Designing a minibinder against YjbR

The target was the YjbR protein from Actinomycetes, or possibly one domain of it.

Target sequence: MVPRIDWRERYGGGSPRRAGRFHPSNPSRRAAAHTGPMTLTWQDVVAMATELPAVEESTWWRSPGLKVGGKGFARLRSEAEGGLALLCEMVEKEALLASGDPAFYTTPHYDGYPYILIDLDRVAPDQLRELIDAAWWLSAPAKIRKQRAAG

Starting binder: MSRRELKKMILKEEMKILERRIEAFKAILEEMEKKKIFDDDGEEIIGAMADAYMSLIAQYENLKEKLKELSQ

The two are predicted to dock like this:
Amino acid sequence: MVPRIDWRERYGGGSPRRAGRFHPSNPSRRAAAHTGPMTLTWQDVVAMATELPAVEESTWWRSPGLKVGGKGFARLRSEAEGGLALLCEMVEKEALLASGDPAFYTTPHYDGYPYILIDLDRVAPDQLRELIDAAWWLSAPAKIRKQRAAG
Amino acid sequence: MSRRELKKMILKEEMKILERRIEAFKAILEEMEKKKIFDDDGEEIIGAMADAYMSLIAQYENLKEKLKELSQ
């Protein structure tokens, strides 16, 4: 099948992940439960991220994504691509890749860009939450970061 | 010239460089869309380019915020 990607449709089309479906991943998603209790889904990623201020679900490049202040920091890659692309400082990316944890990987096309690729079937939930928090921090406007820090 | 003004000049030059990179990535993504070269093998390349584009925009906006803070 030839891909039918329309630039406008990918960036401006309605997302099946409307914001009104932000709820804990505890309601069983069949796909997540199929591989065991440690398998995380996009809804789990969204639930973790929406605990942070001003996070918006969005779409770019045919894929669900997350933004804060109009800046994207996470994208669920398509089935053909695989995994979650998450904004990550280069130093942390290098440390994750060097750790030997198979949940973290990259491809040549991400070399030099601040993204870590994550296998949601393998990553520990608490670690993912920390990484999502860090990605949000890198993307959040200073005003929003200052409001959160001030409590 | 003050140190603060020097920092502002450096930020403005960095922003000009990012603007050119952002426009270049945008032009490439638009050209690939026009040619409809979206098979399964190419999807990872284009997705990575779209992610890179988003990261360049975020970097640009962060520099813009720093420049605004130095202007106060």

All the structures here were predicted, and every outcome was calculated from the modelled interface rather than measured.

The first mutant combined K26Y in the binder's first helix with G42E and M49Q in its second. Computed binding went up, and this became the baseline. None of the three original residues had a steady contact. In the shifted pose, the new tyrosine lay against target R10, while E42 and Q49 stayed unengaged. An aromatic ring suits the flat end of an arginine, though the three edits were not tested apart.

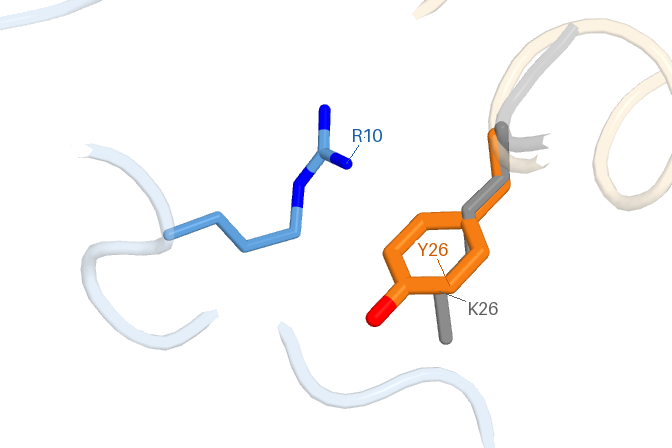
K26Y beside target R10, with the old side chain in gray, the new one in orange and the target residue in blue. Dashes in these pictures mark polar contacts in a single prediction; the text goes by what most predictions agree on, which may be fewer bonds.

Next came I46Y, I57K, N62P and E65L, all in the second helix. The calculation strongly disfavored them. Y46 reached target W61 and R62, and K57 met target W7 and Y11, but the hydrogen bonds from binder N62 and E65 to the backbone of target L138 and A142 disappeared. Proline also tends to disrupt a helix, which may have added to the cost.

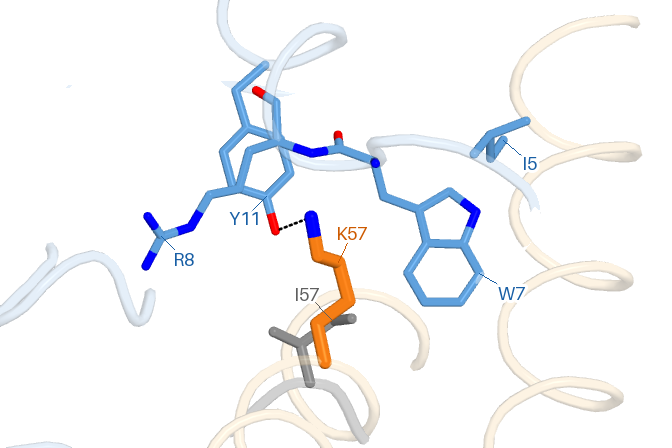
I57K with target I5, W7, R8 and Y11.

With L29T in the first helix and G47A and A50S in the second, computed binding fell sharply. Binder L29 and A50 had both rested on target W61. Threonine lost that contact and serine only grazed the ring, suggesting that small polar groups covered it poorly. The pose moved, and position 47 traded a backbone hydrogen bond to target R75 for contact with W61.

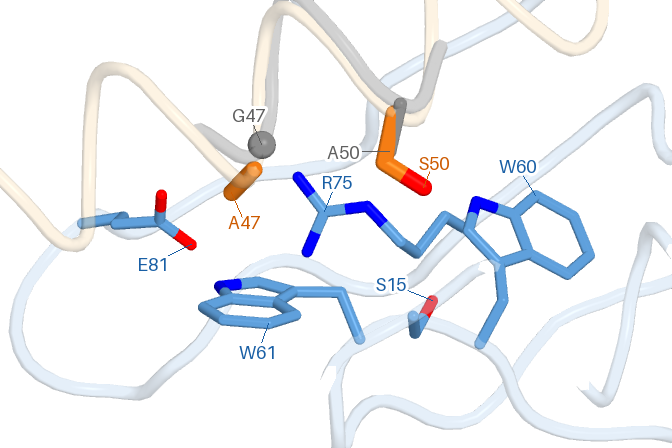
G47A and A50S with target W60, W61 and R75.

E43W, a single edit early in the second helix, was expected to hurt. The glutamate had hydrogen bonded to target S78 while sitting near the like charge of target E81. Tryptophan removed that repulsion and leaned on target R62, S78 and E81, but gave up the hydrogen bond. Farther along, binder A58 and N62 lost contacts with target K71. These losses apparently outweighed the new packing.

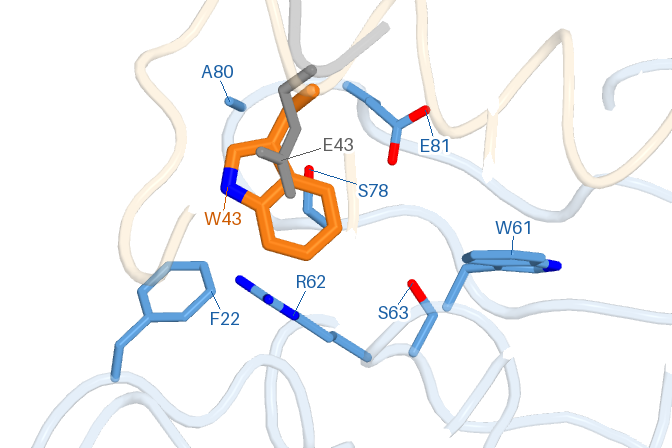
E43W with target R62, S78, A80 and E81.

Another mutant carried E33R in the first helix and D40M, G47T and Y53M in the second. Computed binding dropped steeply. The binder could not be placed reliably, leaving no new contacts to interpret. In the baseline, G47 lay close enough to target R75 for a backbone hydrogen bond, so a branched threonine may have crowded that spot.

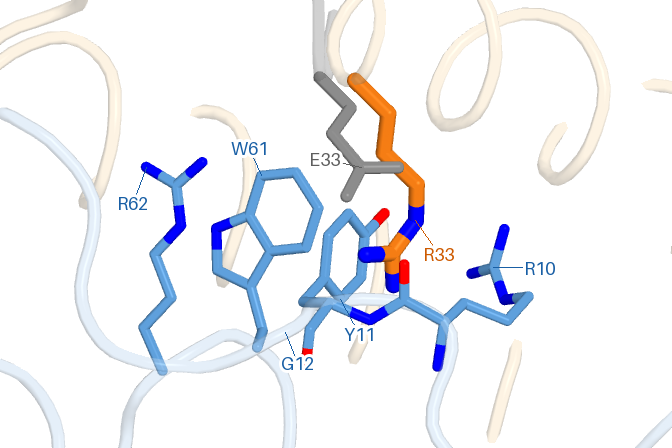
E33R laid onto the baseline pose, with target R10, Y11, W61 and R62.

E19V in the first helix, with D51W and I57Y in the second, was expected to hurt badly, and it gave no dependable pose. Binder D51 had formed a salt bridge with target R75 and a hydrogen bond with target Y110. A bulky, neutral tryptophan could hardly reproduce that network, making it a likely cause. The other edits replaced residues touching target V2 and W7, and may also have mattered.

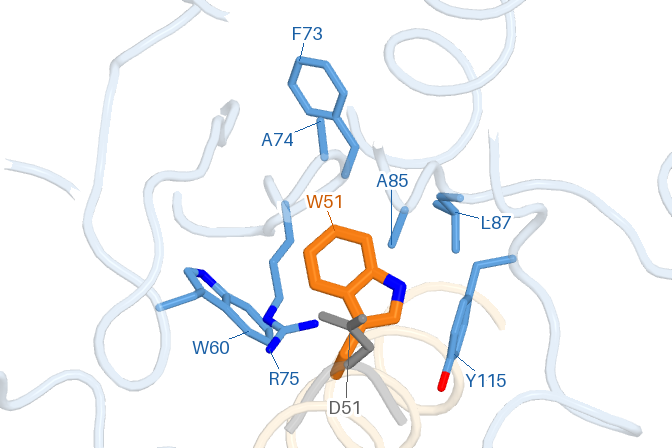
D51W with target W60, R75 and Y115.

The loop edits K36R and F38M were tried with S55R and E61K in the second helix. The set was heavily disfavored, and its placement was uncertain. The loop residues had made little contact, whereas S55 had nestled against target P114 and Y115, and E61 against target K71. Arginine may have been too large for the first site, and lysine would have brought like charges together at the second.

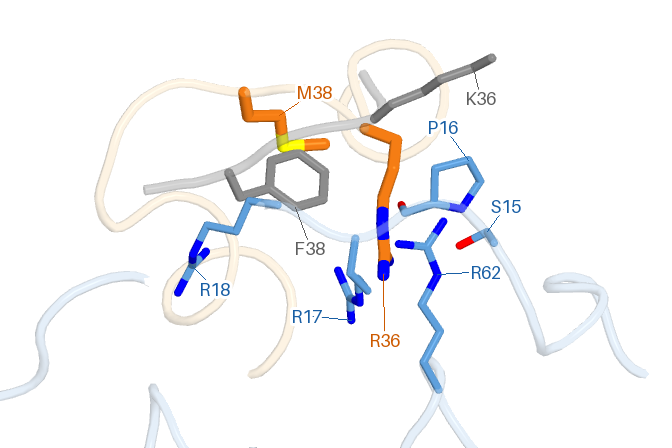
F38M and K36R laid onto the baseline pose, with target R17, R18 and R62.

Computed binding went down with L29V, F38L, D40E and A50N, a set spanning the loop and both helices. V29, L38 and N50 all touched target W61, with N50 also reaching target W60, while position 40 still only brushed target A80. The pose shifted and binder E43 lost its packing on A80. These contacts did not clearly explain the decline.

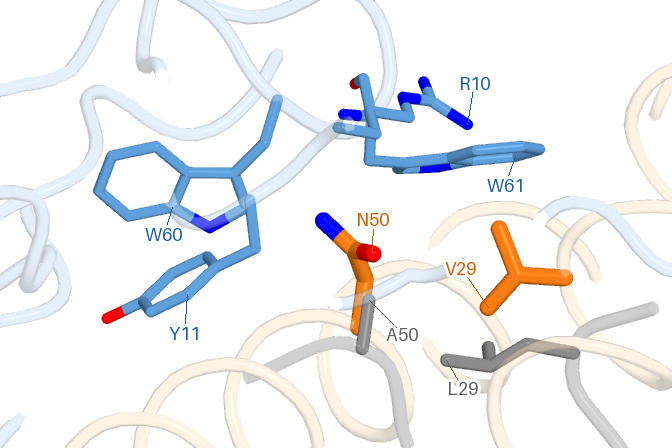
A50N and L29V with target R10, Y11, W60 and W61.

E33N, D39N and D40K, in and around the loop, came with S55D. The calculation disfavored this mutant by a wide margin. Position 33 moved from target Y11 to W61 and R62, gaining hydrogen bonds to the arginine, but binder I46 came off W61 as the pose changed. D55 kept target P114 and lost Y115. A charge may have been costly against those rings, where water has limited access.

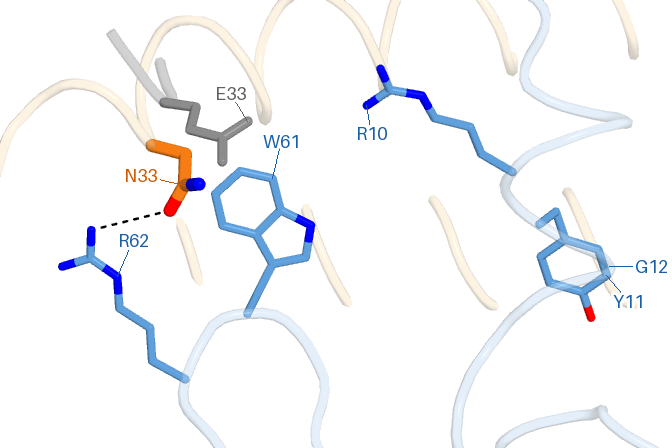
E33N with target Y11, W61 and R62.

S55K, N62Q and E65Y, along the second helix, sent computed binding far down. No trustworthy pose emerged. Position 55 again received a charged side chain where serine had fitted against target P114 and Y115. The other two edits replaced residues that hydrogen bonded to the target backbone at L138 and A142, so either region could have been responsible.

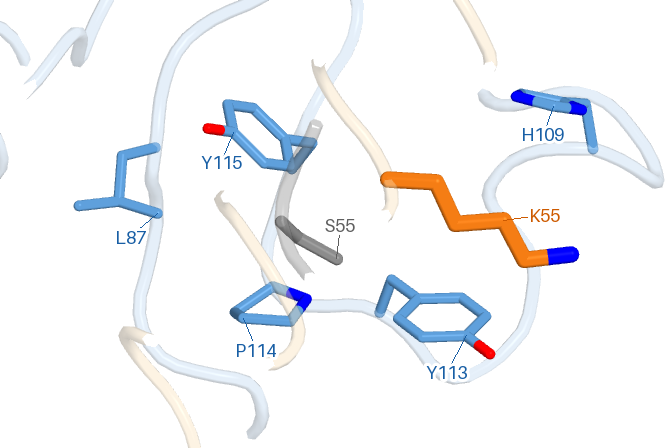
S55K with target L87, Y113, P114 and Y115.

On the same helix, E43L, D51I, Y53M and A58K were together expected to hurt greatly. The prediction did not settle on a reliable complex. Isoleucine could not supply the salt bridge from D51 to target R75, and K58 put a positive charge where alanine had touched target K71. Both were plausible reasons, and neither was isolated.

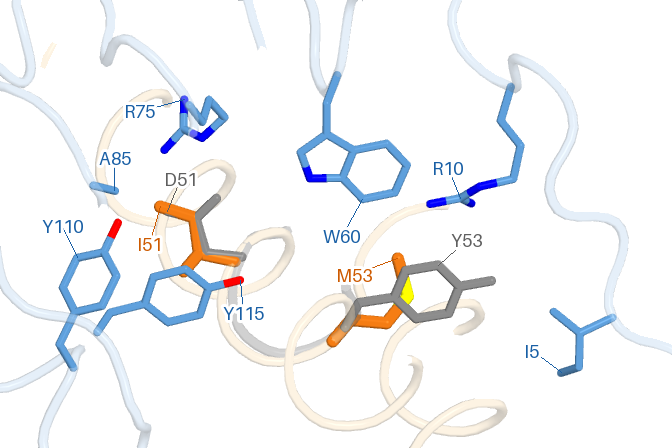
D51I and Y53M laid onto the baseline pose, with target I5, R75, Y110 and Y115.

F25L changed a single residue in the first helix. The calculation favored it, and it joined the baseline. Phenylalanine had pressed against target Y113, which the smaller leucine scarcely reached, while binder I22 and Y60 gained contacts with target V2. Removing bulk may have let the helices settle more comfortably, so an existing contact was not necessarily worth keeping.

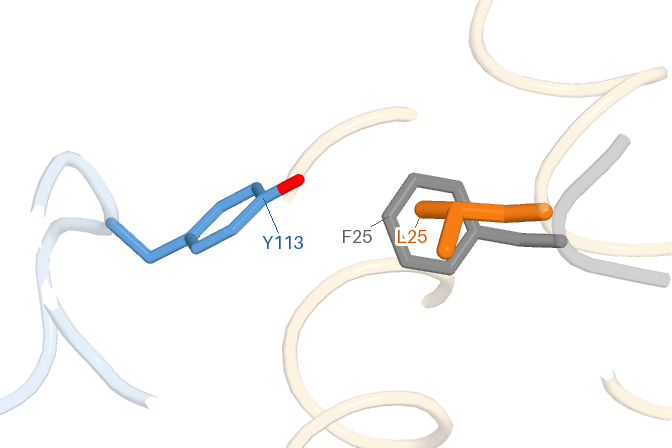
F25L beside target Y113.

The following mutant combined the reversal Y26K with E43W, G47A and A52I in the second helix. Computed binding rose, and all four edits were carried forward. Position 26 gave up its contacts, by then with target I5 and W7. W43 lay on target W61 and R62, A47 packed against target R75 in place of glycine's hydrogen bond, and I52 offered target Y113 a larger nonpolar surface. In the shifted pose, binder E44 left target T107 and H109 and gained a salt bridge to R75.

E43W had been disfavored alone, and G47A had been part of a strongly disfavored set. Their value may have depended on the neighboring residues and the pose these produced together.

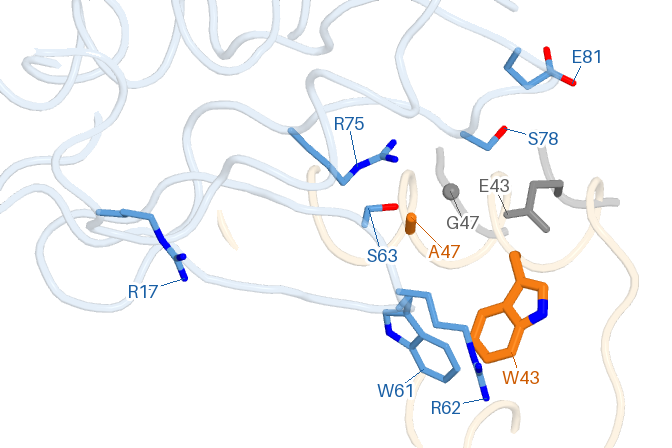
E43W and G47A with target W61, R62, R75 and E81.

Against this baseline, the second-helix edits E44Q, I57V, A58V and E65K were disfavored. Neutral Q44 still hydrogen bonded to target S78 but lost the salt bridges to target R75 and R77. V57 made no steady contact, V58 moved from target K71 to L87 and L138, and K65 sat near the positive charge of target R145. Poorer charge matching at both ends of the helix probably outweighed the packing gained.

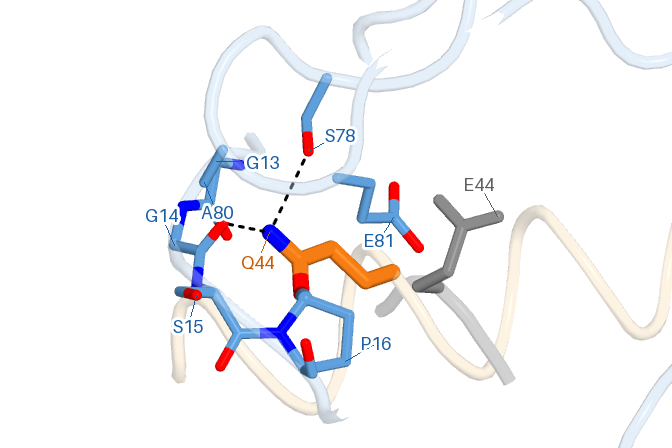
E44Q with target S78, A80 and E81.

E44L, S55D, E61S and E65D, also in the second helix, lowered computed binding steeply and left the pose unresolved. Leucine and serine removed the charges that had paired binder E44 with target R75 and R77, and binder E61 with target K71. Those losses, along with another charge at position 55, offered a likely explanation.

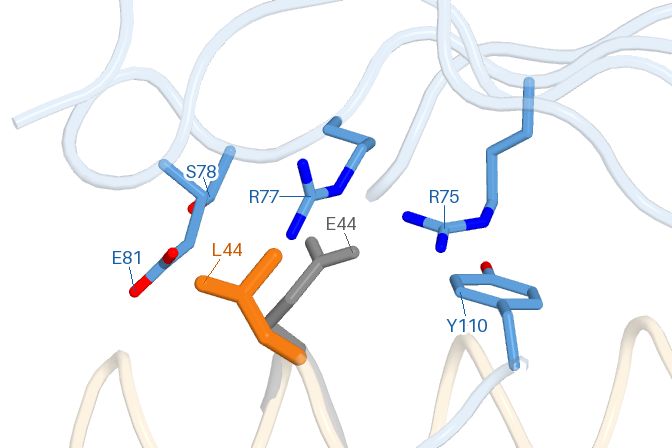
E44L laid onto the baseline pose, with target R75, R77, S78 and E81.

D41Q, M54E and E65D, spread along the same helix, were expected to hurt. Q41 relieved a like-charge pairing with target E81. However, M54 had lain across target W60, K71 and G72, and glutamate kept only W60 while adding a hydrogen bond to target W7. The shorter D65 lost target A142, and binder E44 lost its salt bridge to target R75. Methionine's flexible, nonpolar chain may have filled its site better.

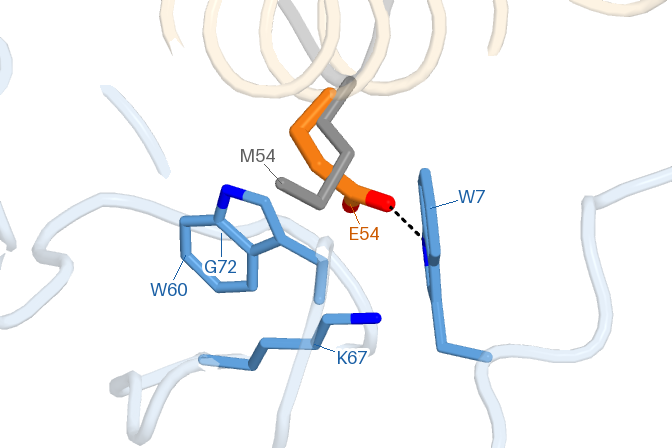
M54E with target W7, W60, K67 and G72, the old binder laid onto the new pose.

K26Y was then combined with F38L in the loop and I46A and S55A in the second helix. The set was expected to help, and it became the baseline. The restored tyrosine rested on target W7 and R10, and as the pose shifted, binder I22, I57 and Y60 also gathered around W7. L38 and A46 stayed on target W61, and A55 stayed on target Y115. Smaller side chains thus preserved their contacts while a nonpolar cluster formed around the tryptophan, a plausible source of the gain, though no single edit could be credited.

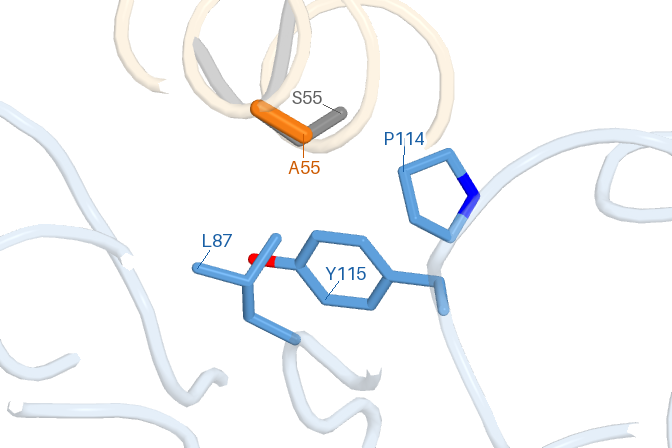
S55A with target L87, P114 and Y115, the old binder laid onto the new pose.

In the middle of the second helix, A47N, D51R, L56W and A58K were strongly disfavored. No reliable placement was found. D51 had hydrogen bonded to target W60 and Y110 and paired with target R75, so arginine reversed the charge at a well-connected site. K58 again risked repulsion from target K71. L56 had made no steady contact, leaving its role unclear.

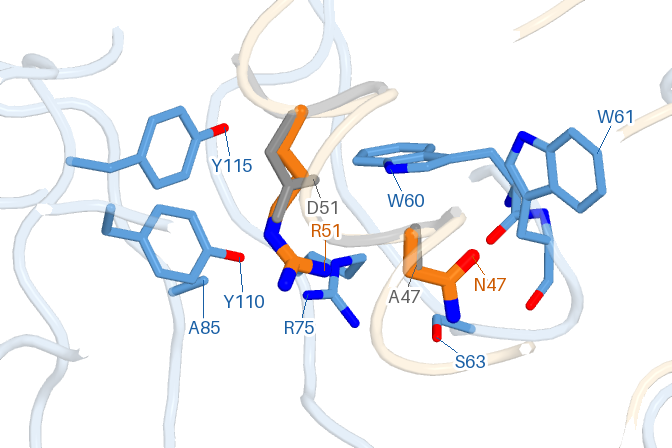
D51R and A47N laid onto the baseline pose, with target W60, R75, Y110 and Y115.

A47G alone put glycine back in the second helix, and computed binding went down. The backbone hydrogen bond to target R75 returned in place of alanine's packing, and the pose shifted. Binder Y26 and E30 gained polar contacts with target R10, but L29 left target W61 and D40 lost a salt bridge to target R62. This edit isolated a preference for alanine in this setting, perhaps because its methyl group packed on R75 and steadied the helix.

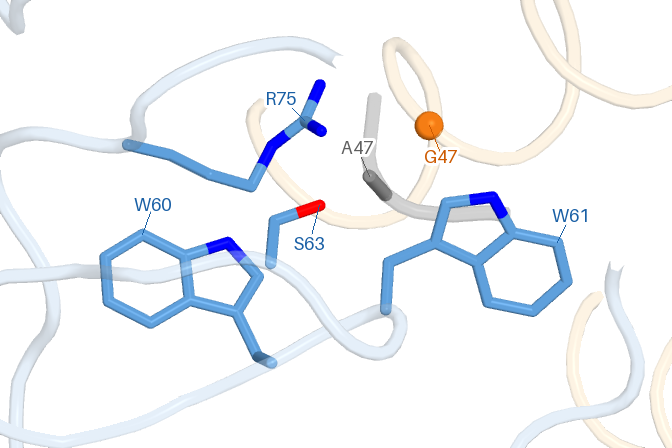
A47G with target W60, W61, S63 and R75.

The best design overall was the baseline established by K26Y, F38L, I46A and S55A. It differed from the start by F25L, K26Y, F38L, G42E, E43W, I46A, G47A, M49Q, A52I and S55A. Its computed binding was far better than the starting binder's, and its interface was predicted with confidence.

Final binder: MSRRELKKMILKEEMKILERRIEALYAILEEMEKKKILDDDEWEIAAAQADIYMALIAQYENLKEKLKELSQ

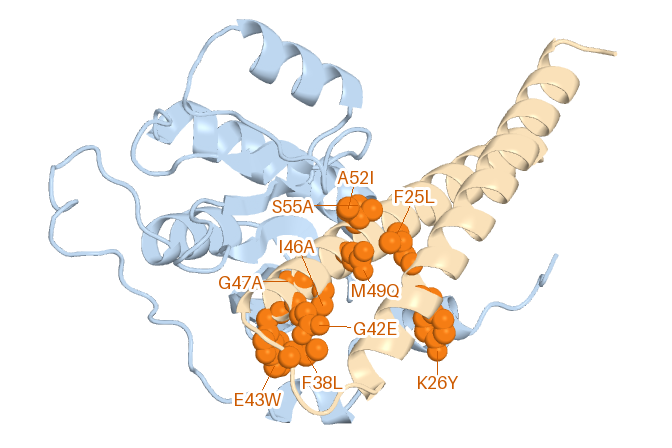
The whole final complex, with the target in pale blue, the binder in pale orange and the side chains that differ from the start as orange spheres.

For this target, the predictions favored a binder whose second helix carried most of the interface and met the target's positive charges with acidic side chains. Binder D51 paired with target R75 and hydrogen bonded to W60 and Y110, binder E44 bridged target R75 and R77, and binder E61 paired with target K71. Near the helix's end, N62 bonded to the backbone of target L138 and to R145, while E65 met target A142 and K146.

Around those charges, the predictions favored nonpolar side chains sized to their sites: alanine at binder positions 47, 55 and 58, isoleucine at 52 against target Y110 and Y113, and methionine at 54 against target W60. Two other target tryptophans were well covered, W7 by binder I22, Y26, Y53, I57 and Y60, and W61 by residues including binder L29, M32, L38, W43 and A46. Leucine over phenylalanine at 25 and alanine over glycine at 47 had support from single edits. The other preferences were inferred from groups, and W43 was favored only in combination.

The calculation disfavored mutants that removed the acid at binder position 44, 51 or 61, put a charge at 54 or 55, placed lysine at 58 or 65, made position 50 polar, or introduced proline at 62. On these predictions, those are the changes to avoid, while keeping the acids paired, the tight sites small and the target's tryptophans covered.